User: This site on a Sulfurimonas beta-lactamase mixes aromatic and aliphatic side chains with several lysines. How does a helical minibinder cover the greasy parts while accommodating the charges?

The target sequence is: MRKIIYILSIMLFTTAHAYNMEDFEFYTEACKRNDYVSCSHLAIIYEENIIVKQDMKKAFNLYSKACGGDYAFACHNVAVTYSKSNNQALKDIALKFYDKACDGGYTESCIHLGRLHRDSHTLNRDYKKAKEYFAKACEGNNRLGCKEERILEESGY

The starting binder is: GFDIMEELHKIAELARKSVKEAKTPGEKEAAKQRIRELAAEIKEKVRNNPDIDDEEREAYLIIVSLAADAAISKL

Predicted complex (target, then binder):
């Protein structure tokens, strides 16, 4: 039992190879100094439940801080949190955070918005708007965005 | 306790109601102002709450501002 727990602890620590305890300490201090990229790394650490106990509220607060500093990835994660709500008004606000992330260069948000406008009945399907979001993704070197933009272009939008 | 998601919900609901109800440019501008006032009230709650630590306070003030801007942009 102790050896299994020890082995699992080592595997969790080493298989995370993106994050270890030194990373946690570094990102904690860097985030205090408004390194917004580091705030997002710290948020991920709190989500993963590997190095420290999971704290989704702290992760959200860290993403919120980083999004306020215009870090597009963090704005995407703020949008994801709102989109998971059972509250439709919060889901509608999520679209604005996805848009902020897309405009900031996080192309996965652009793809997400493009798909929503192409496919969703709740957004009154809008192929021209979908093409605009896919074009933004393509400008950011997202190959899927380029493909989806081309498909809509060839379809007459 | 203070619940940031509950407060953000208030902003979102006001925006949803405002989008549905405000038709004229004047009504839209009044709705934007109500959203700004609600955000200011929430921020004051955040600033005055002794149970919110400094890191939480900073994050909450930021996200309330961002949510208000997002809500206003819908109008």

Advisor: It has to match both shape and charge, using its first and third helices against a mostly helical surface. All structures and binding effects here are computed estimates, untested by experiment.

User: Does binding get worse or better with the Glu56Arg variant?

Advisor: Much worse, most likely. Glu56, on the third helix, only grazes the target's Lys57 and Asn61, yet with arginine no reliable complex emerges. A positive charge beside that lysine may be repelled.

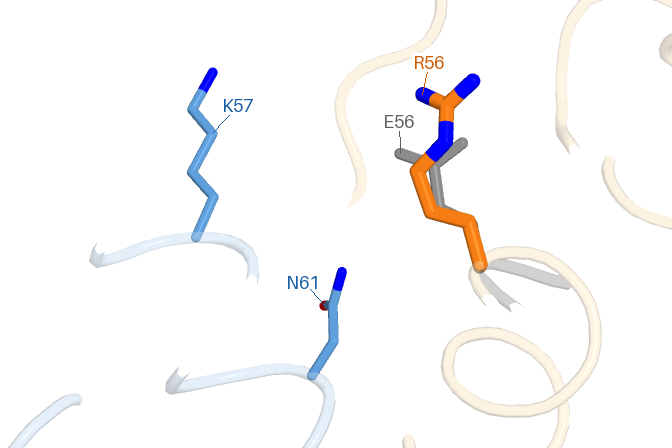
Glu56Arg near target Lys57 and Asn61, with the old side chain gray, the new one orange and target residues blue. Each close-up shows one of several predicted models, with close polar atoms joined by dashes; only those that persist from model to model count as bonds in the text.

User: Would Ala59Asn make the binder better?

Advisor: Probably not; it looks worse. Ala59 rests against the target's Asn61, and the variant has no dependable pose. A larger polar group may not fit where the methyl sits.

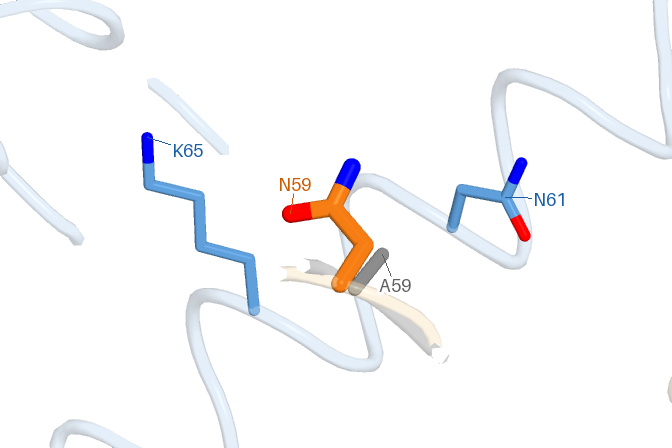
Ala59Asn overlaid on the earlier pose, with target Asn61 and Lys65.

User: Does Leu8Pro reduce the binder's hold?

Advisor: Yes, the predicted hold is reduced. Leu8 lies against the target's Tyr82. Proline leaves the docking uncertain, plausibly because it both shortens the side chain and disrupts the first helix.

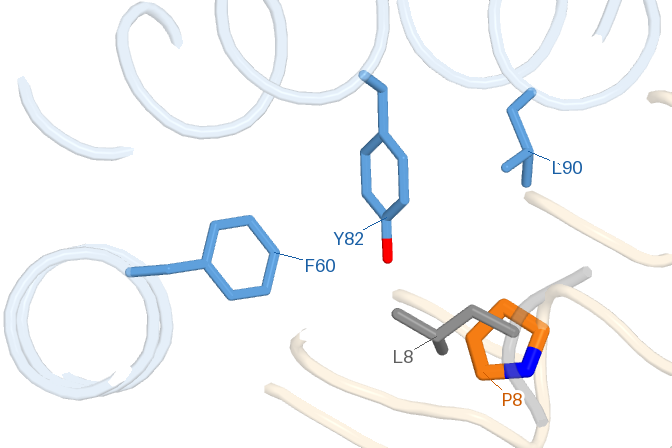
Leu8Pro with target Phe60, Tyr82 and Leu90.

User: How's binding affected by Glu58Gly?

Advisor: Very negatively, in the prediction. Glu58 forms a salt bridge with the target's Lys65. Glycine cannot pair with that charge and tends to loosen helices, and either could explain why no convincing pose remains.

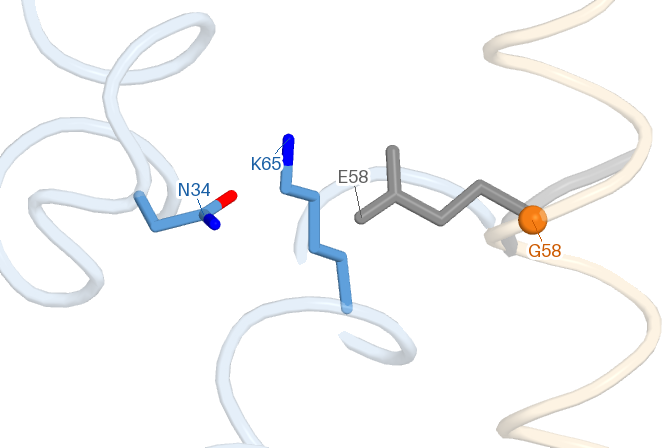
Glu58Gly overlaid on the earlier pose, with target Asn34 and Lys65.

User: Is binding impaired by Ala12Thr?

Advisor: Yes, it is expected to be badly impaired. Ala12 nestles against the target's Ala89 and Leu90. The variant cannot be placed with confidence, suggesting little room for a branched side chain.

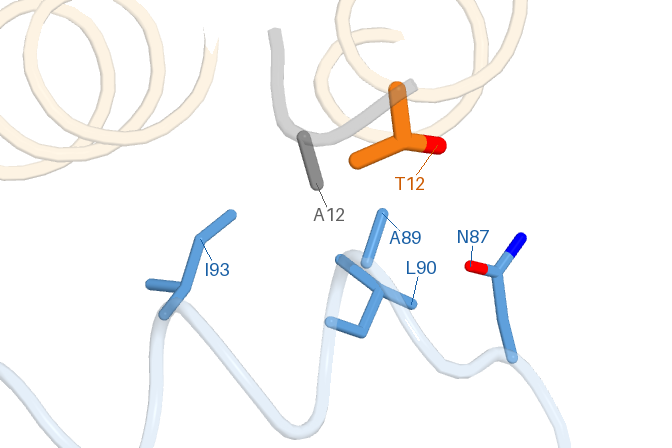
Ala12Thr with target Asn87, Ala89, Leu90 and Ile93.

User: Explain briefly how Leu66His changes binding.

Advisor: It erodes predicted binding. Leu66 meets the target's Cys67 and Phe97, a nonpolar patch that probably suits leucine better than a polar ring. With histidine the binding mode is unresolved.

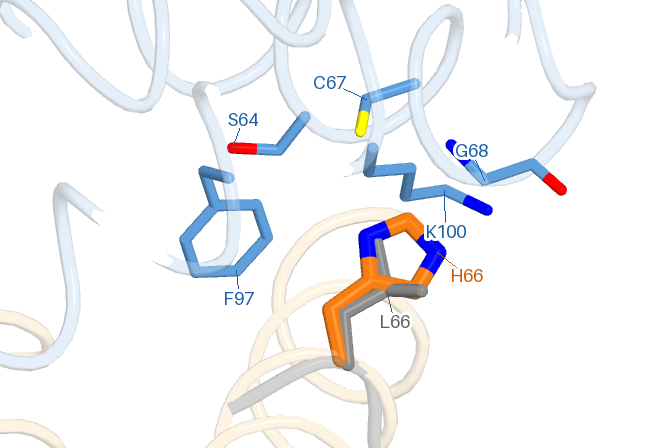
Leu66His overlaid on the earlier pose, with target Ser64, Cys67 and Phe97.

User: Is binding worse or better with Glu56Asp+Ala70Glu?

Advisor: Far worse, most likely. Glu56 is peripheral, whereas Ala70 touches the target's Lys96, and the pair gives no trustworthy pose. Glutamate might be too bulky at 70, but the two effects cannot be separated.

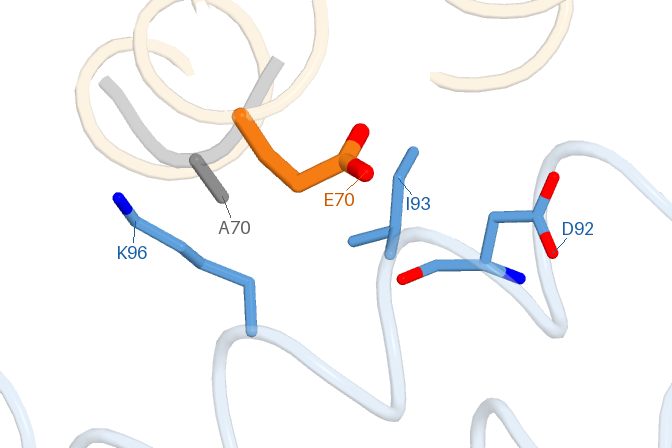
Ala70Glu with target Asp92, Ile93 and Lys96.

User: Would Ile63Ala improve the binder?

Advisor: Probably, yes, and by a lot. Ile63 presses on the target's Phe60, Ser64 and Phe97, while alanine just brushes Phe60, Ser64 and Tyr82. Binder Met5 loses target Tyr82, but Leu66 gains target Ser64 and Ala70 gains target Phe97. Removing bulk seems to let the third helix settle more snugly. This variant becomes the current lead.

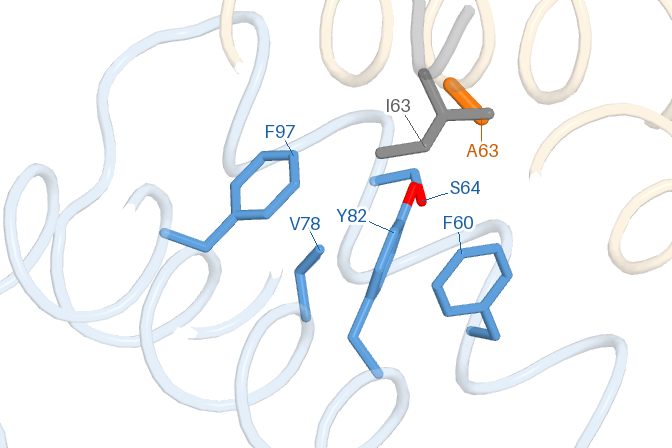
Ile63Ala with target Phe60, Ser64, Tyr82 and Phe97.

User: Does adding Ala70Leu weaken the hold?

Advisor: Yes, the modelled hold drops sharply. Ala70 now fits against the target's Ile93, Lys96 and Phe97, and leucine yields no credible complex. The space appears too tight even for a hydrophobic addition.

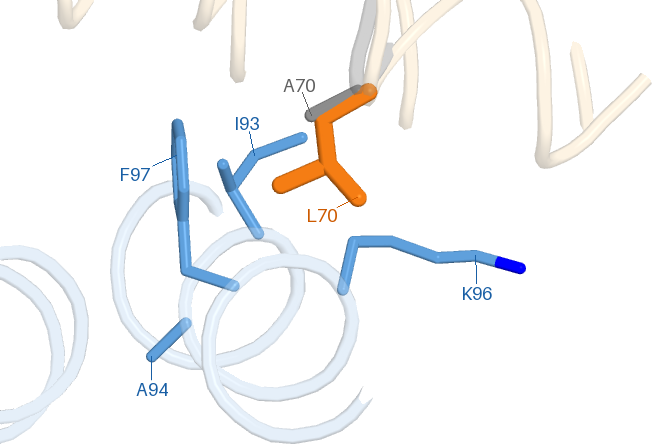
Ala70Leu overlaid on the earlier pose, with target Ile93, Lys96 and Phe97.

User: How's binding affected by His9Thr+Ile62Gln?

Advisor: The prediction is strongly negative. His9 hydrogen-bonds to the target's loop residue Asn87, and Ile62 leans on the target's Lys65. With both replaced the pose is uncertain, and either change could be responsible.

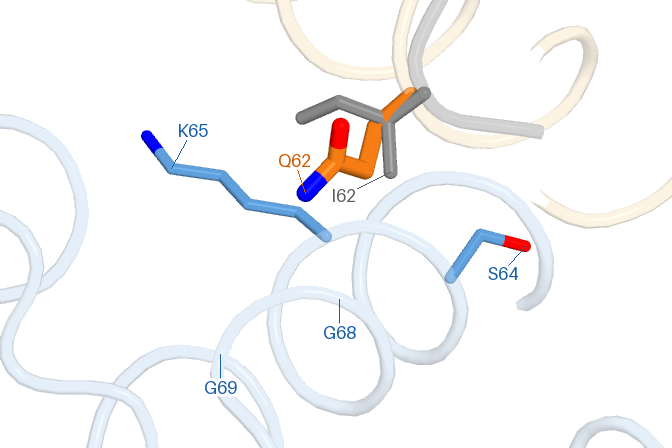
Ile62Gln with target Ser64, Lys65 and Gly68.

User: Is binding impaired by Tyr60Gln?

Advisor: Not at all; it is predicted to improve. The binder's Tyr60 hydrogen-bonds to target Lys57 and lies against it and Asn61, whereas glutamine only skims Asn61. Binder Glu55 gains contact with target Lys32 and a salt bridge to Lys65. Binder His9 trades target Asn87 for Leu90, and Glu58 stops packing against target Lys65. Losing the ring may allow a better overall seating. This is now the current lead.

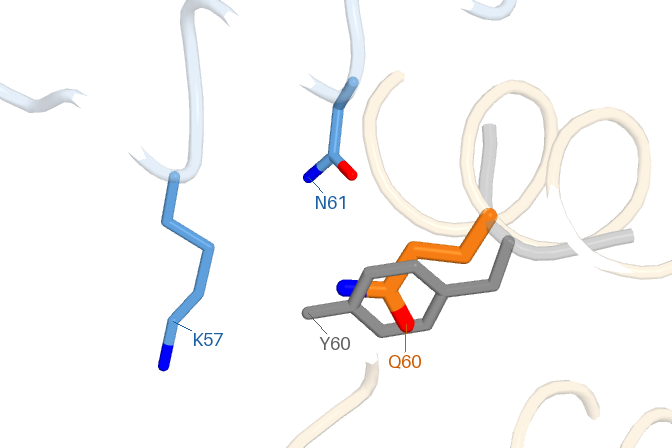
Tyr60Gln with target Lys57 and Asn61.

User: How does Ile62Glu change binding?

Advisor: It severely erodes computed binding. Ile62 contacts the target's Lys65, so an acid might seem suitable, but no reliable pose results. Isoleucine probably covers the lysine's hydrocarbon stem, which would also fit the earlier setback involving glutamine here.

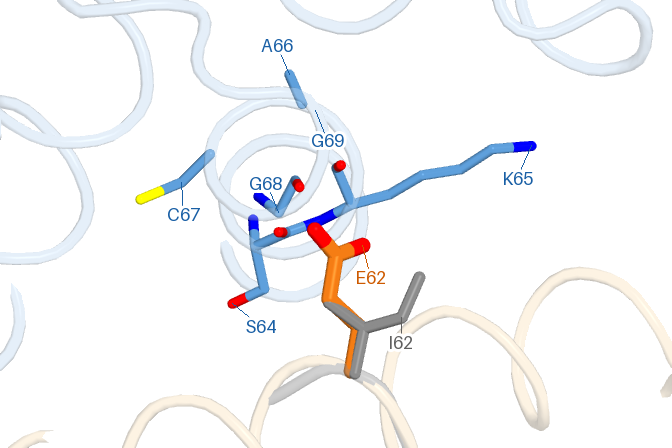
Ile62Glu overlaid on the earlier pose, with target Ser64, Lys65 and Gly68.

User: Does binding get worse or better with Ile4Leu+Arg16Tyr?

Advisor: Better, most likely. Leu4 keeps isoleucine's light touch on the target's Asn61 and adds one on Phe60. Tyr16 lies against the target's Gln88 and Ala89, as arginine does. Binder His9 regains its hydrogen bond to target Asn87, while Glu55 loses its salt bridge. These modest shifts don't show which replacement helps, and both enter the current lead.

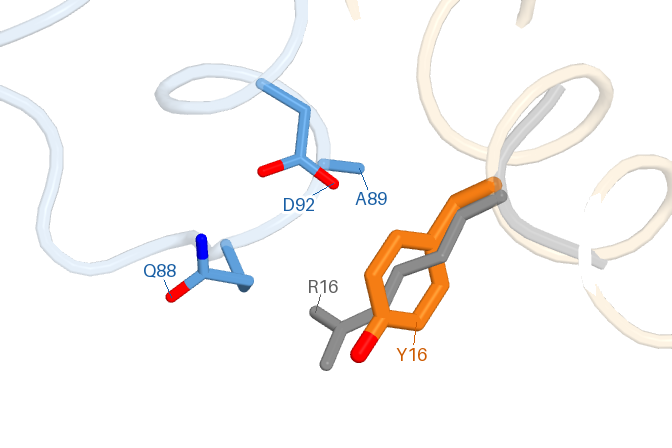
Arg16Tyr with target Gln88, Ala89 and Asp92.

User: Would Tyr16Trp+Ala63Arg make the binder better?

Advisor: Probably not; it looks far worse. Tyr16 covers the target's Gln88 and Ala89, and Ala63 sits just off its Phe60 and Ser64. The variant has no dependable placement. Crowding at 63 would fit the earlier gain from alanine, though tryptophan may contribute.

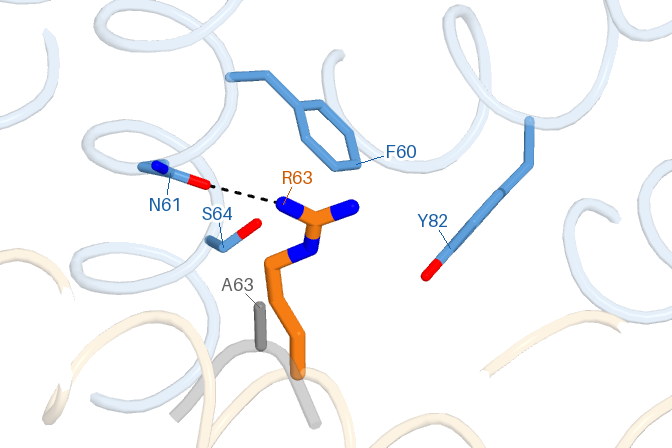
Ala63Arg with target Phe60, Asn61, Ser64 and Tyr82.

User: Does Leu4Phe+Glu55Tyr reduce the hold?

Advisor: Yes, the expected hold is greatly reduced. Leu4 grazes the target's Phe60 and Asn61, and Glu55 meets its Lys32. With both rings the docking is doubtful, perhaps through added bulk or the loss of an acid near lysines.

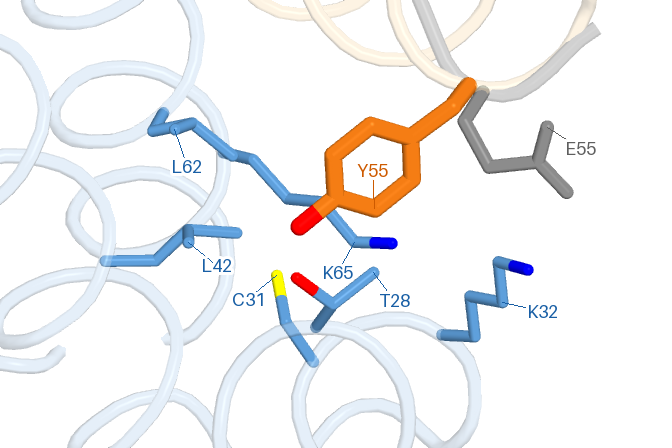
Glu55Tyr with target Cys31, Lys32 and Lys65.

User: How's binding affected by Ala67Phe+Ala71Phe?

Advisor: Very negatively, by the prediction. Ala67 lightly touches the target's Tyr82 and Phe97, and Ala71 its Ile93. Despite those hydrophobic neighbours, no convincing complex forms, so one or both rings may prop the helix away.

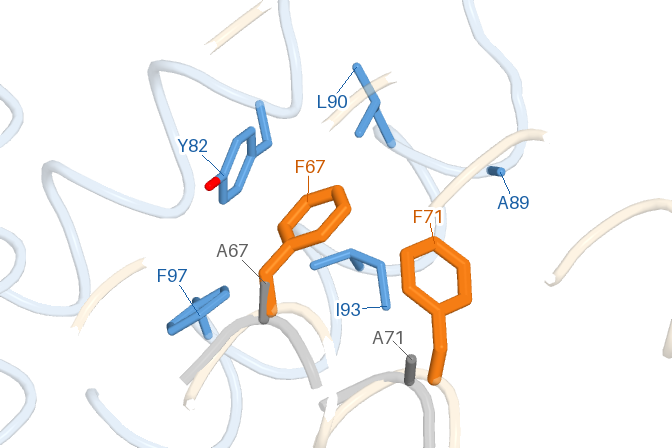
Ala67Phe+Ala71Phe with target Tyr82, Ile93 and Phe97.

User: Is binding impaired by Glu13Leu?

Advisor: No, predicted binding is about the same. Glu13 hydrogen-bonds to the target's Asn87 and rests on its Ala89, while leucine merely brushes Ala89. That bond seems dispensable, but with no clear gain the current lead keeps glutamate.

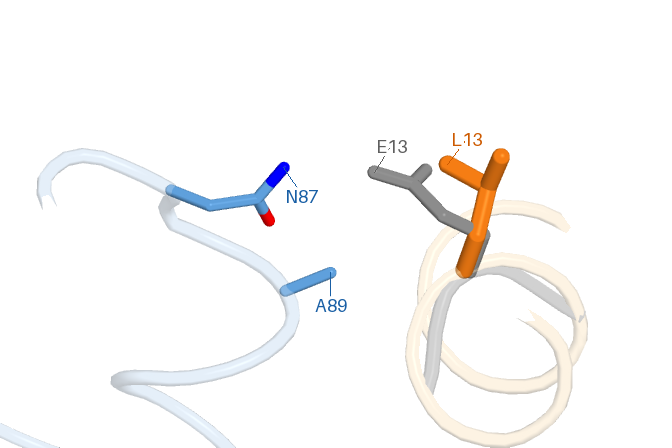
Glu13Leu with target Asn87 and Ala89.

User: Which design comes out best, and what does this target want?

Advisor: The best carries Ile4Leu+Arg16Tyr+Tyr60Gln+Ile63Ala. It has a confidently modelled interface and is predicted to bind far better than the start.

Its sequence is: GFDLMEELHKIAELAYKSVKEAKTPGEKEAAKQRIRELAAEIKEKVRNNPDIDDEEREAQLIAVSLAADAAISKL

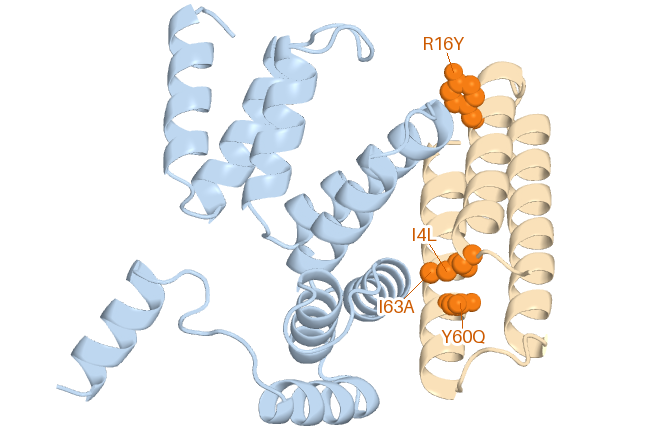
The final complex, with the target pale blue, the binder pale orange and side chains that differ from the start as orange spheres.

The predictions favor a close fit built around small side chains. On the binder's first helix, Met5 and Leu8 cover target Phe60, Ala12 and Tyr16 meet the region around target Ala89, and His9 hydrogen-bonds to target Asn87. Position 13 accepts either glutamate or leucine.

On the third helix, they favor aliphatic residues at 62 and 66, against target Lys65 and Phe97, alanine at 59, 63 and 70, and glutamine over tyrosine at 60. Charges flank this core: binder Glu58 pairs with target Lys65, Glu55 meets target Lys32, and Lys74 pairs with target Asp92, although that last position is never varied.

They argue against enlarging the alanines at 12, 59, 63 or 70, or putting phenylalanine at both 67 and 71. Also best avoided are polar residues at 62 or 66, arginine at 56, proline at 8 and glycine at 58.